# Side-chain swaps in a minibinder against PhaE

The site on the poly(3-hydroxyalkanoate) polymerase subunit PhaE from Thermofilum sp. posed a mixed chemical problem. A binder had to cover a largely helical surface rich in phenylalanine and other nonpolar side chains, while accommodating the charged and polar groups beside them. All structures and outcomes here came from computational prediction, and none was tested experimentally.

Target sequence: MEHIPSIIEGLSAVRKAIETSKSFVDGLPFFARGFAEQDFASGTGMSYGDWFRILDSVIERLNRLSSLAAGELGSLAGDCGKLAAHLERYAQYLETIPSKLRMAAQFIQLDEQSLKNAEEAPRFAETVRELKRALEALASELKARASS

Starting binder, 93 residues: MNIAERIKKLLKKLEDRVENKAGSPKFRKLVKIFEAAIDRFVSSDSPSPEDASDLRFLGFLVLLALDQMEAVDEDDAEELARLVRELIEERRR

Computed backbone of the complex, before any changes:
């Protein structure tokens, strides 16, 4: 369990990245928001709202891990496993962003920050996969503790 | 008229709307790419999630390009978004 602070830090970084994505989408013309929201949800497996709910729930329980009953440990293990699967999809989604932005640049004006963010997305996907693996290991440990 | 044909008819209307704008040649090129993606999607025996993502993204680009040319009509934009969603849902059943 010595890795809990690192996992919370990783989950918080993902939450911030998704917040930034949501803020960008909320700044789009309203008629375009649906495409972006649907693409994110389809690509990652969860809506923006569902991401915030599960990330906040897992972070909160990890911050009070020593106080959780066995049943709560089992529930947390399940949620960590589910979240790890969605993190893999999120990593795959992040990897599509550079090609999407290269296509967009042919037809619309893009600001410098959007281009910079697109270039960083594959590197962040690597970080997301590291977190996914840490959550898979944590889920296994939590499940074992819940049974003992 | 099937959903794909309705989208293409709408795209023609949108091309006509920007016919005299400086961005029209790029917009027509984008429309051709989108129409090709629609054709690939409807002709596929088993469209992938990536194929659906391509359609959403190209629809998104069409609407943003219109917005940057100050040529978006909100009813047409909502219609395009609805038709793309319906096409994807119809084929994924």
């Amino acid at each position: 369990m010595e890795h809990i602070p690192s996992i919370i830090e990783g989950l918080s970084a993902v939450r911030k990245a998704i917040e930034t994505s949501k803020s960008f989408v909320d700044g789009l013309p309203f008629f375009a928001r649906g495409f972006a929201e649907q693409d994110f949800a389809s690509g990652t497996g969860m809506s923006y709202g569902d991401w915030f709910r599960i990330l906040d729930s897992v972070i909160e329980r990890l911050n009070r891990l020593s106080s959780l009953a066995a049943g709560e440990l089992g529930s947390l293990a399940g949620d960590c496993g589910k979240l790890a699967a969605h993190l893999e999809r999120y990593a795959q989604y992040l990897e599509t962003i550079p090609s999407k932005l290269r296509m967009a640049a042919q037809f619309i004006q893009l600001d410098e920050q959007s281009l910079k963010n697109a270039e960083e997305a594959p590197r962040f996907a690597e970080t997301v996969r590291e977190l996914k693996r840490a959550l898979e290991a944590l889920a296994s440990e939590l499940k074992a503790r819940a049974s003992s | 008229m099937n959903i794909a044909e309705r989208i293409k008819k709408l795209l023609k209307k949108l091309e006509d709307r920007v016919e005299n704008k400086a961005g029209s040649p790029k917009f027509r090129k984008l429309v051709k790419i989108f129409e090709a993606a629609i054709d690939r999607f409807v002709s596929s025996d088993s469209p992938s999630p990536e194929d659906a993502s391509d359609l959403r993204f190209l629809g998104f680009l069409v609407l943003l390009a219109l917005d940057q040319m100050e040529a978006v009509d909100e009813d047409d934009a909502e219609e395009l978004a609805r038709l793309v969603r319906e096409l994807i849902e119809e084929r994924r059943r």

The binder's helix 3 made most of the initial contacts, spanning the target's F31 and F35 on one side and M103, A104 and I108 on the other. Helix 2 met target F107, and helix 4 met target F31 and F35. Every swap below was made in the binder, and each variant was compared with the current lead, initially the starting design.

## A81L

The A81L swap in helix 4 lowered computed binding. Both alanine and leucine touched target F35, so the extra bulk found no new partner. Leucine may have crowded the ring, although the contacts alone did not explain the loss.

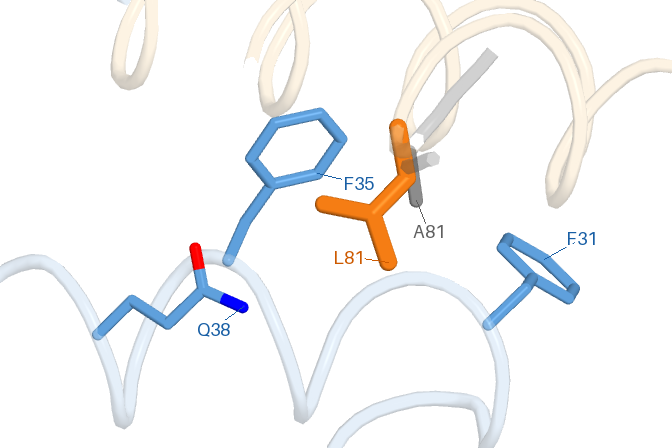
A81L near target F31, F35 and Q38, with the old side chain gray, the new one orange and target residues blue. These views use one predicted model apiece and draw its polar contacts as dashes; the text follows the consensus of the predictions, so the two can differ.

## R56F, F60V, L61F and E74I

With R56F, F60V and L61F in helix 3 and E74I in helix 4, computed binding stayed about level. F56 kept arginine's target partners and added S42. V60 held target F35 but traded L28 and A32 for A36, F61 lost target M103, and I74 settled against target F30 and F31. Binder Q68 also lost its hydrogen bond to the backbone of target Q109. Gains and losses may have cancelled, and the lead was retained.

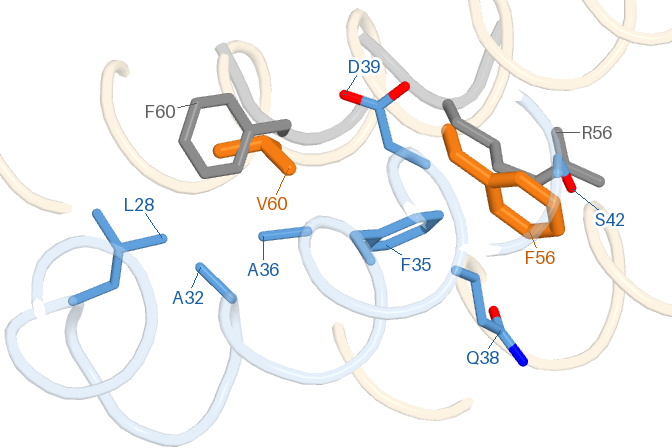
R56F and F60V with target L28, A32, F35, A36, Q38, D39 and S42.

## D73N

Computed binding was essentially unchanged by D73N. Neither side chain at this loop position made lasting contact with the target, which probably explained why removing the charge mattered little. The swap was not kept.

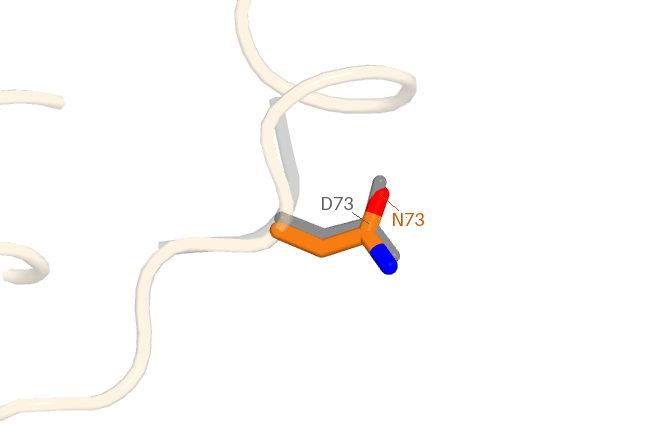
D73N, with no target residue near enough to be drawn.

## S53R, R56H, G59F and E74W

Combining S53R, R56H, G59F and E74W sent computed binding down. In helix 3, R53 lost serine's hydrogen bond to target D39, and H56 kept target F35 but no longer reached Q38 or D39. F59 leaned on target F35 and W74 on F30 and F31, while binder L61 and L63 lost contacts. The added aromatic surface apparently did not offset these losses.

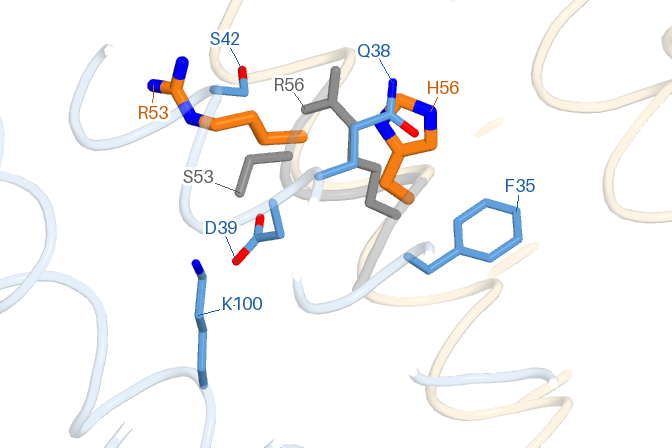
R56H and S53R with target F35, Q38, D39, S42 and K100.

## K26L, F57L, L61Y and E78K

Computed binding fell sharply with K26L, F57L, L61Y and E78K. The variant had no reliable placement, so its new contacts could not be read. Binder K26 and E78 had been peripheral, whereas F57 had rested on target K100 and M103, and L61 on M103, A104 and I108. A larger, more polar tyrosine might have fitted that nonpolar patch poorly, but no swap could be singled out.

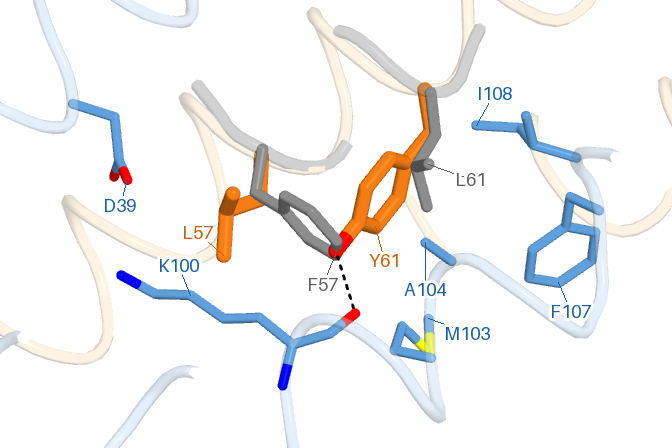
L61Y and F57L with target D39, K100, M103, A104, F107 and I108.

## L30M, L63K, Q68L and E74G

The set L30M, L63K, Q68L and E74G brought a large drop in computed binding, with no dependable model of the complex. Lysine put a charge where binder L63 had covered target F31 and F35, and leucine could not reproduce Q68's side-chain hydrogen bond. Either could have contributed, as could the swaps facing target F107 and F30.

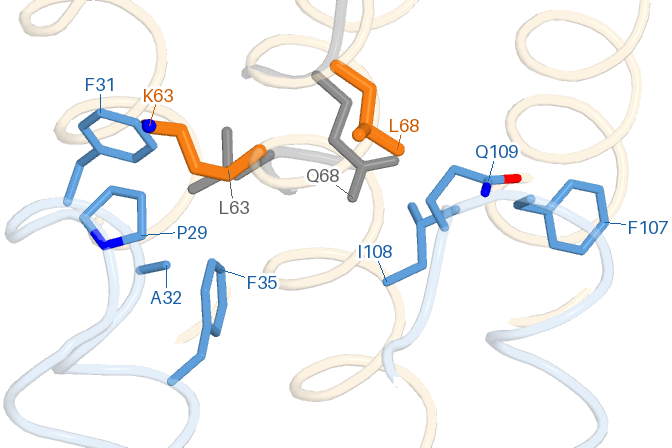
Q68L and L63K, overlaid on the earlier design's pose, with target P29, F31, A32, F35, F107, I108 and Q109.

## F57H, L61M, Q68R and R85Q

After F57H, L61M, Q68R and R85Q, computed binding was far lower, and the binder's position was uncertain. Binder R85 had only grazed target Q38, but the other swaps all altered the helix 3 face that ran along the target from K100 to Q109. Disturbing that face was a plausible cause.

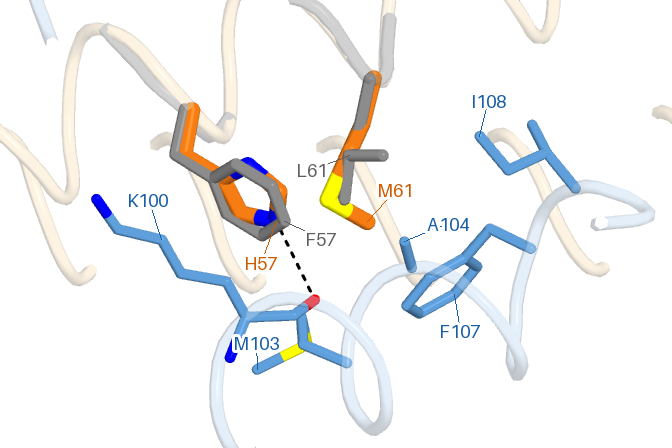
L61M and F57H with target K100, M103, A104, F107 and I108.

## F57L

On its own, F57L raised computed binding, and this variant became the current lead. Leucine kept phenylalanine's contacts with target K100 and M103. Elsewhere, binder R56 formed a salt bridge with target D39, and binder K26 came to rest on target F107. The smaller side chain may have let the helices seat more closely. The earlier drop in a variant containing F57L therefore probably arose from its companion swaps or their combination.

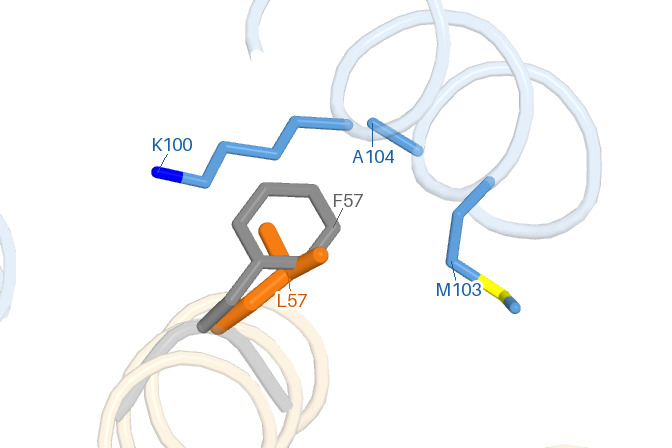
F57L with target K100, M103 and A104.

## Q68H

Q68H drove computed binding steeply down. Glutamine, late in helix 3, had lain against target I108 and Q109 and hydrogen-bonded to the Q109 backbone. Histidine held none of these contacts, and binder R56 also lost target F35. The shorter, stiffer side chain probably lacked the necessary reach. The hydrogen bond alone may not have been decisive, since an earlier variant lost it with little net change.

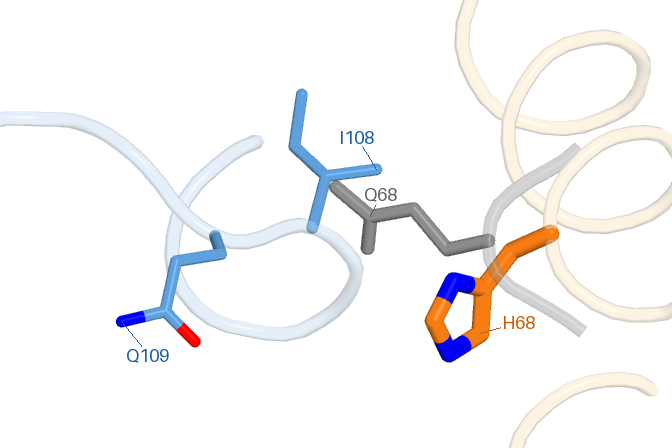
Q68H with target I108 and Q109.

## K26Y, I33T, L64V and E74D

A steep decline in computed binding followed K26Y, I33T, L64V and E74D. In helix 2, Y26 only brushed target F107, and T33 still met that ring but with a smaller, more polar side chain. V64 kept target I108 and lost P29, D74 stayed on target F30, and binder R56 lost target F35. Poorer coverage of F107 may have contributed, although these modest changes did not clearly account for so large a fall.

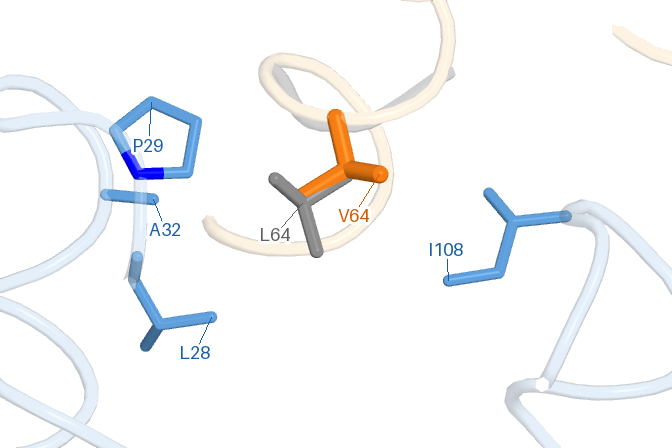
L64V with target L28, P29, A32 and I108.

## L30Q, S53H, L63R and R85N

Together, L30Q, S53H, L63R and R85N reduced computed binding, and the binder adopted a different pose. Position 63 left target F31 and F35 for M103 and F107, with arginine hydrogen-bonding to Q106, while binder position 30 moved from target F107 to F35. H53 lost serine's hydrogen bonds to target D39 and K100, and position 85 lost target Q38. Replacing leucines that faced aromatic rings with polar or charged residues may have undermined the original arrangement.

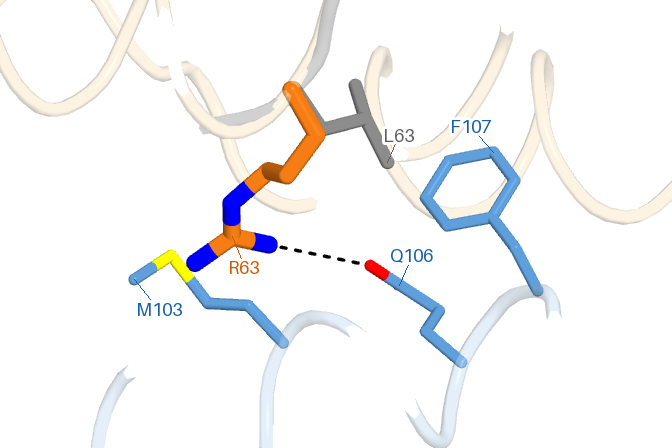
L63R with target M103, Q106 and F107, the old binder overlaid on the new pose.

## K29R

K29R made no appreciable difference to computed binding and was not kept. Lysine in helix 2 had lain on target F107, whereas arginine only skimmed Q106 and F107. The swap preserved the charge, and the loosened contact seemed to contribute little.

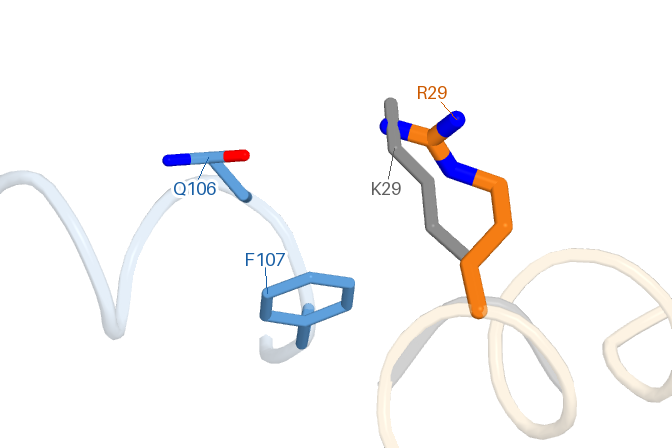
K29R with target Q106 and F107.

## V42A, L58F, F60L and L64V

Computed binding went up with V42A, L58F, F60L and L64V, and all four passed into the new lead. F58 reached target M103, which leucine had not. L60 kept target F35 and exchanged L28 and A32 for A36, while V64 kept target I108 and released P29. Binder L63 and D67 picked up target A32 and P29, respectively, and position 42 remained outside the interface. Smaller side chains at 60 and 64 may have let their neighbours approach, but no swap was isolated, and L64V had also appeared in a much poorer variant.

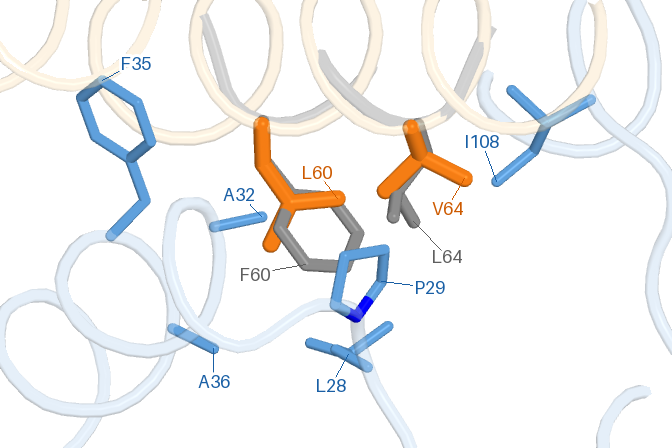
F60L and L64V with target L28, P29, A32, F35, A36 and I108.

## F58M

F58M left computed binding about where it was. Methionine preserved the contact with target M103, while binder L60 shifted from target A36 to A32. An aromatic ring thus seemed unnecessary at this position, though the lead kept F58.

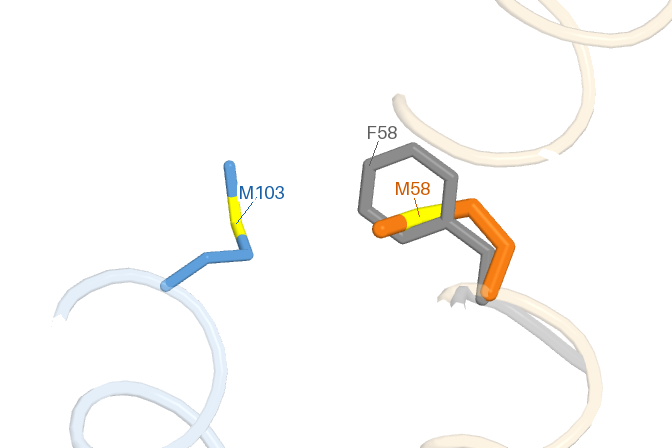
F58M with target M103.

## L30F, L57H, L61Y and A81G

With L30F, L57H, L61Y and A81G, computed binding went down. H57 hydrogen-bonded to target D39 and Y61 to the backbone of target K100, but both lost M103, as did binder F58. Binder Y61 and Q68 also lost target I108. Phenylalanine at binder position 30 stayed on target F107, and G81 scarcely reached target F35. The new hydrogen bonds apparently did not repay the lost nonpolar contacts.

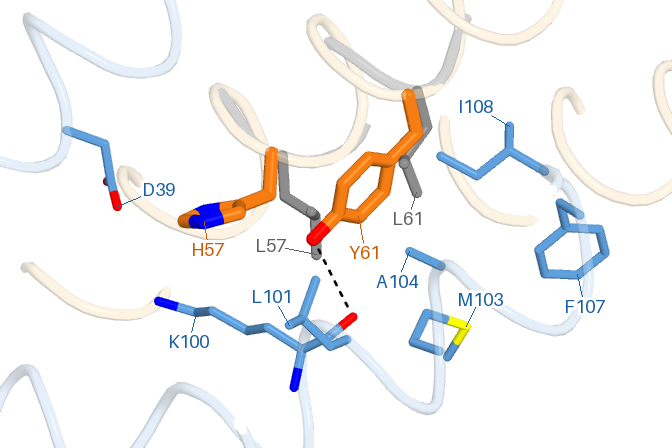
L61Y and L57H with target D39, K100, L101, M103, A104, F107 and I108.

## Final design and preferences of the site

The best design carried V42A, F57L, L58F, F60L and L64V. Its computed binding was far above that of the start, and its interface was modelled with confidence.

Final sequence: MNIAERIKKLLKKLEDRVENKAGSPKFRKLVKIFEAAIDRFASSDSPSPEDASDLRLFGLLVLVALDQMEAVDEDDAEELARLVRELIEERRR

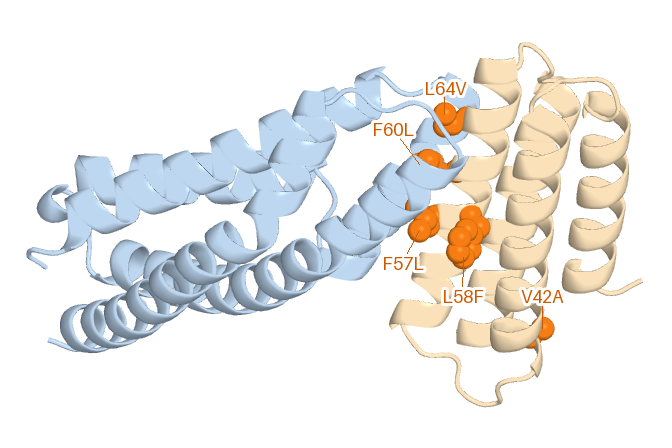
The final complex, with the target pale blue, the binder pale orange and side chains that differ from the start as orange spheres.

The predictions favored a mostly aliphatic face on helix 3. Binder L57 and L61 covered the target patch formed by K100, M103, A104 and I108, helped by phenylalanine or methionine at 58 and by V64. Binder L60 and L63 lay against target F35, with L63 also covering F31, while binder L30 and I33 covered target F107. Of these choices, only leucine at 57 improved computed binding when tested alone.

At the margins, the predictions favored glutamine at binder position 68 for target I108 and Q109, and a small alanine at 81 beside target F35. The best design also retained binder S53 and R56 as polar partners for target D39. The clearest swaps to avoid were Q68H and A81L. Polar or charged residues at binder positions 30, 33, 57, 61 and 63 appeared only in variants with lower computed binding, although always alongside other swaps.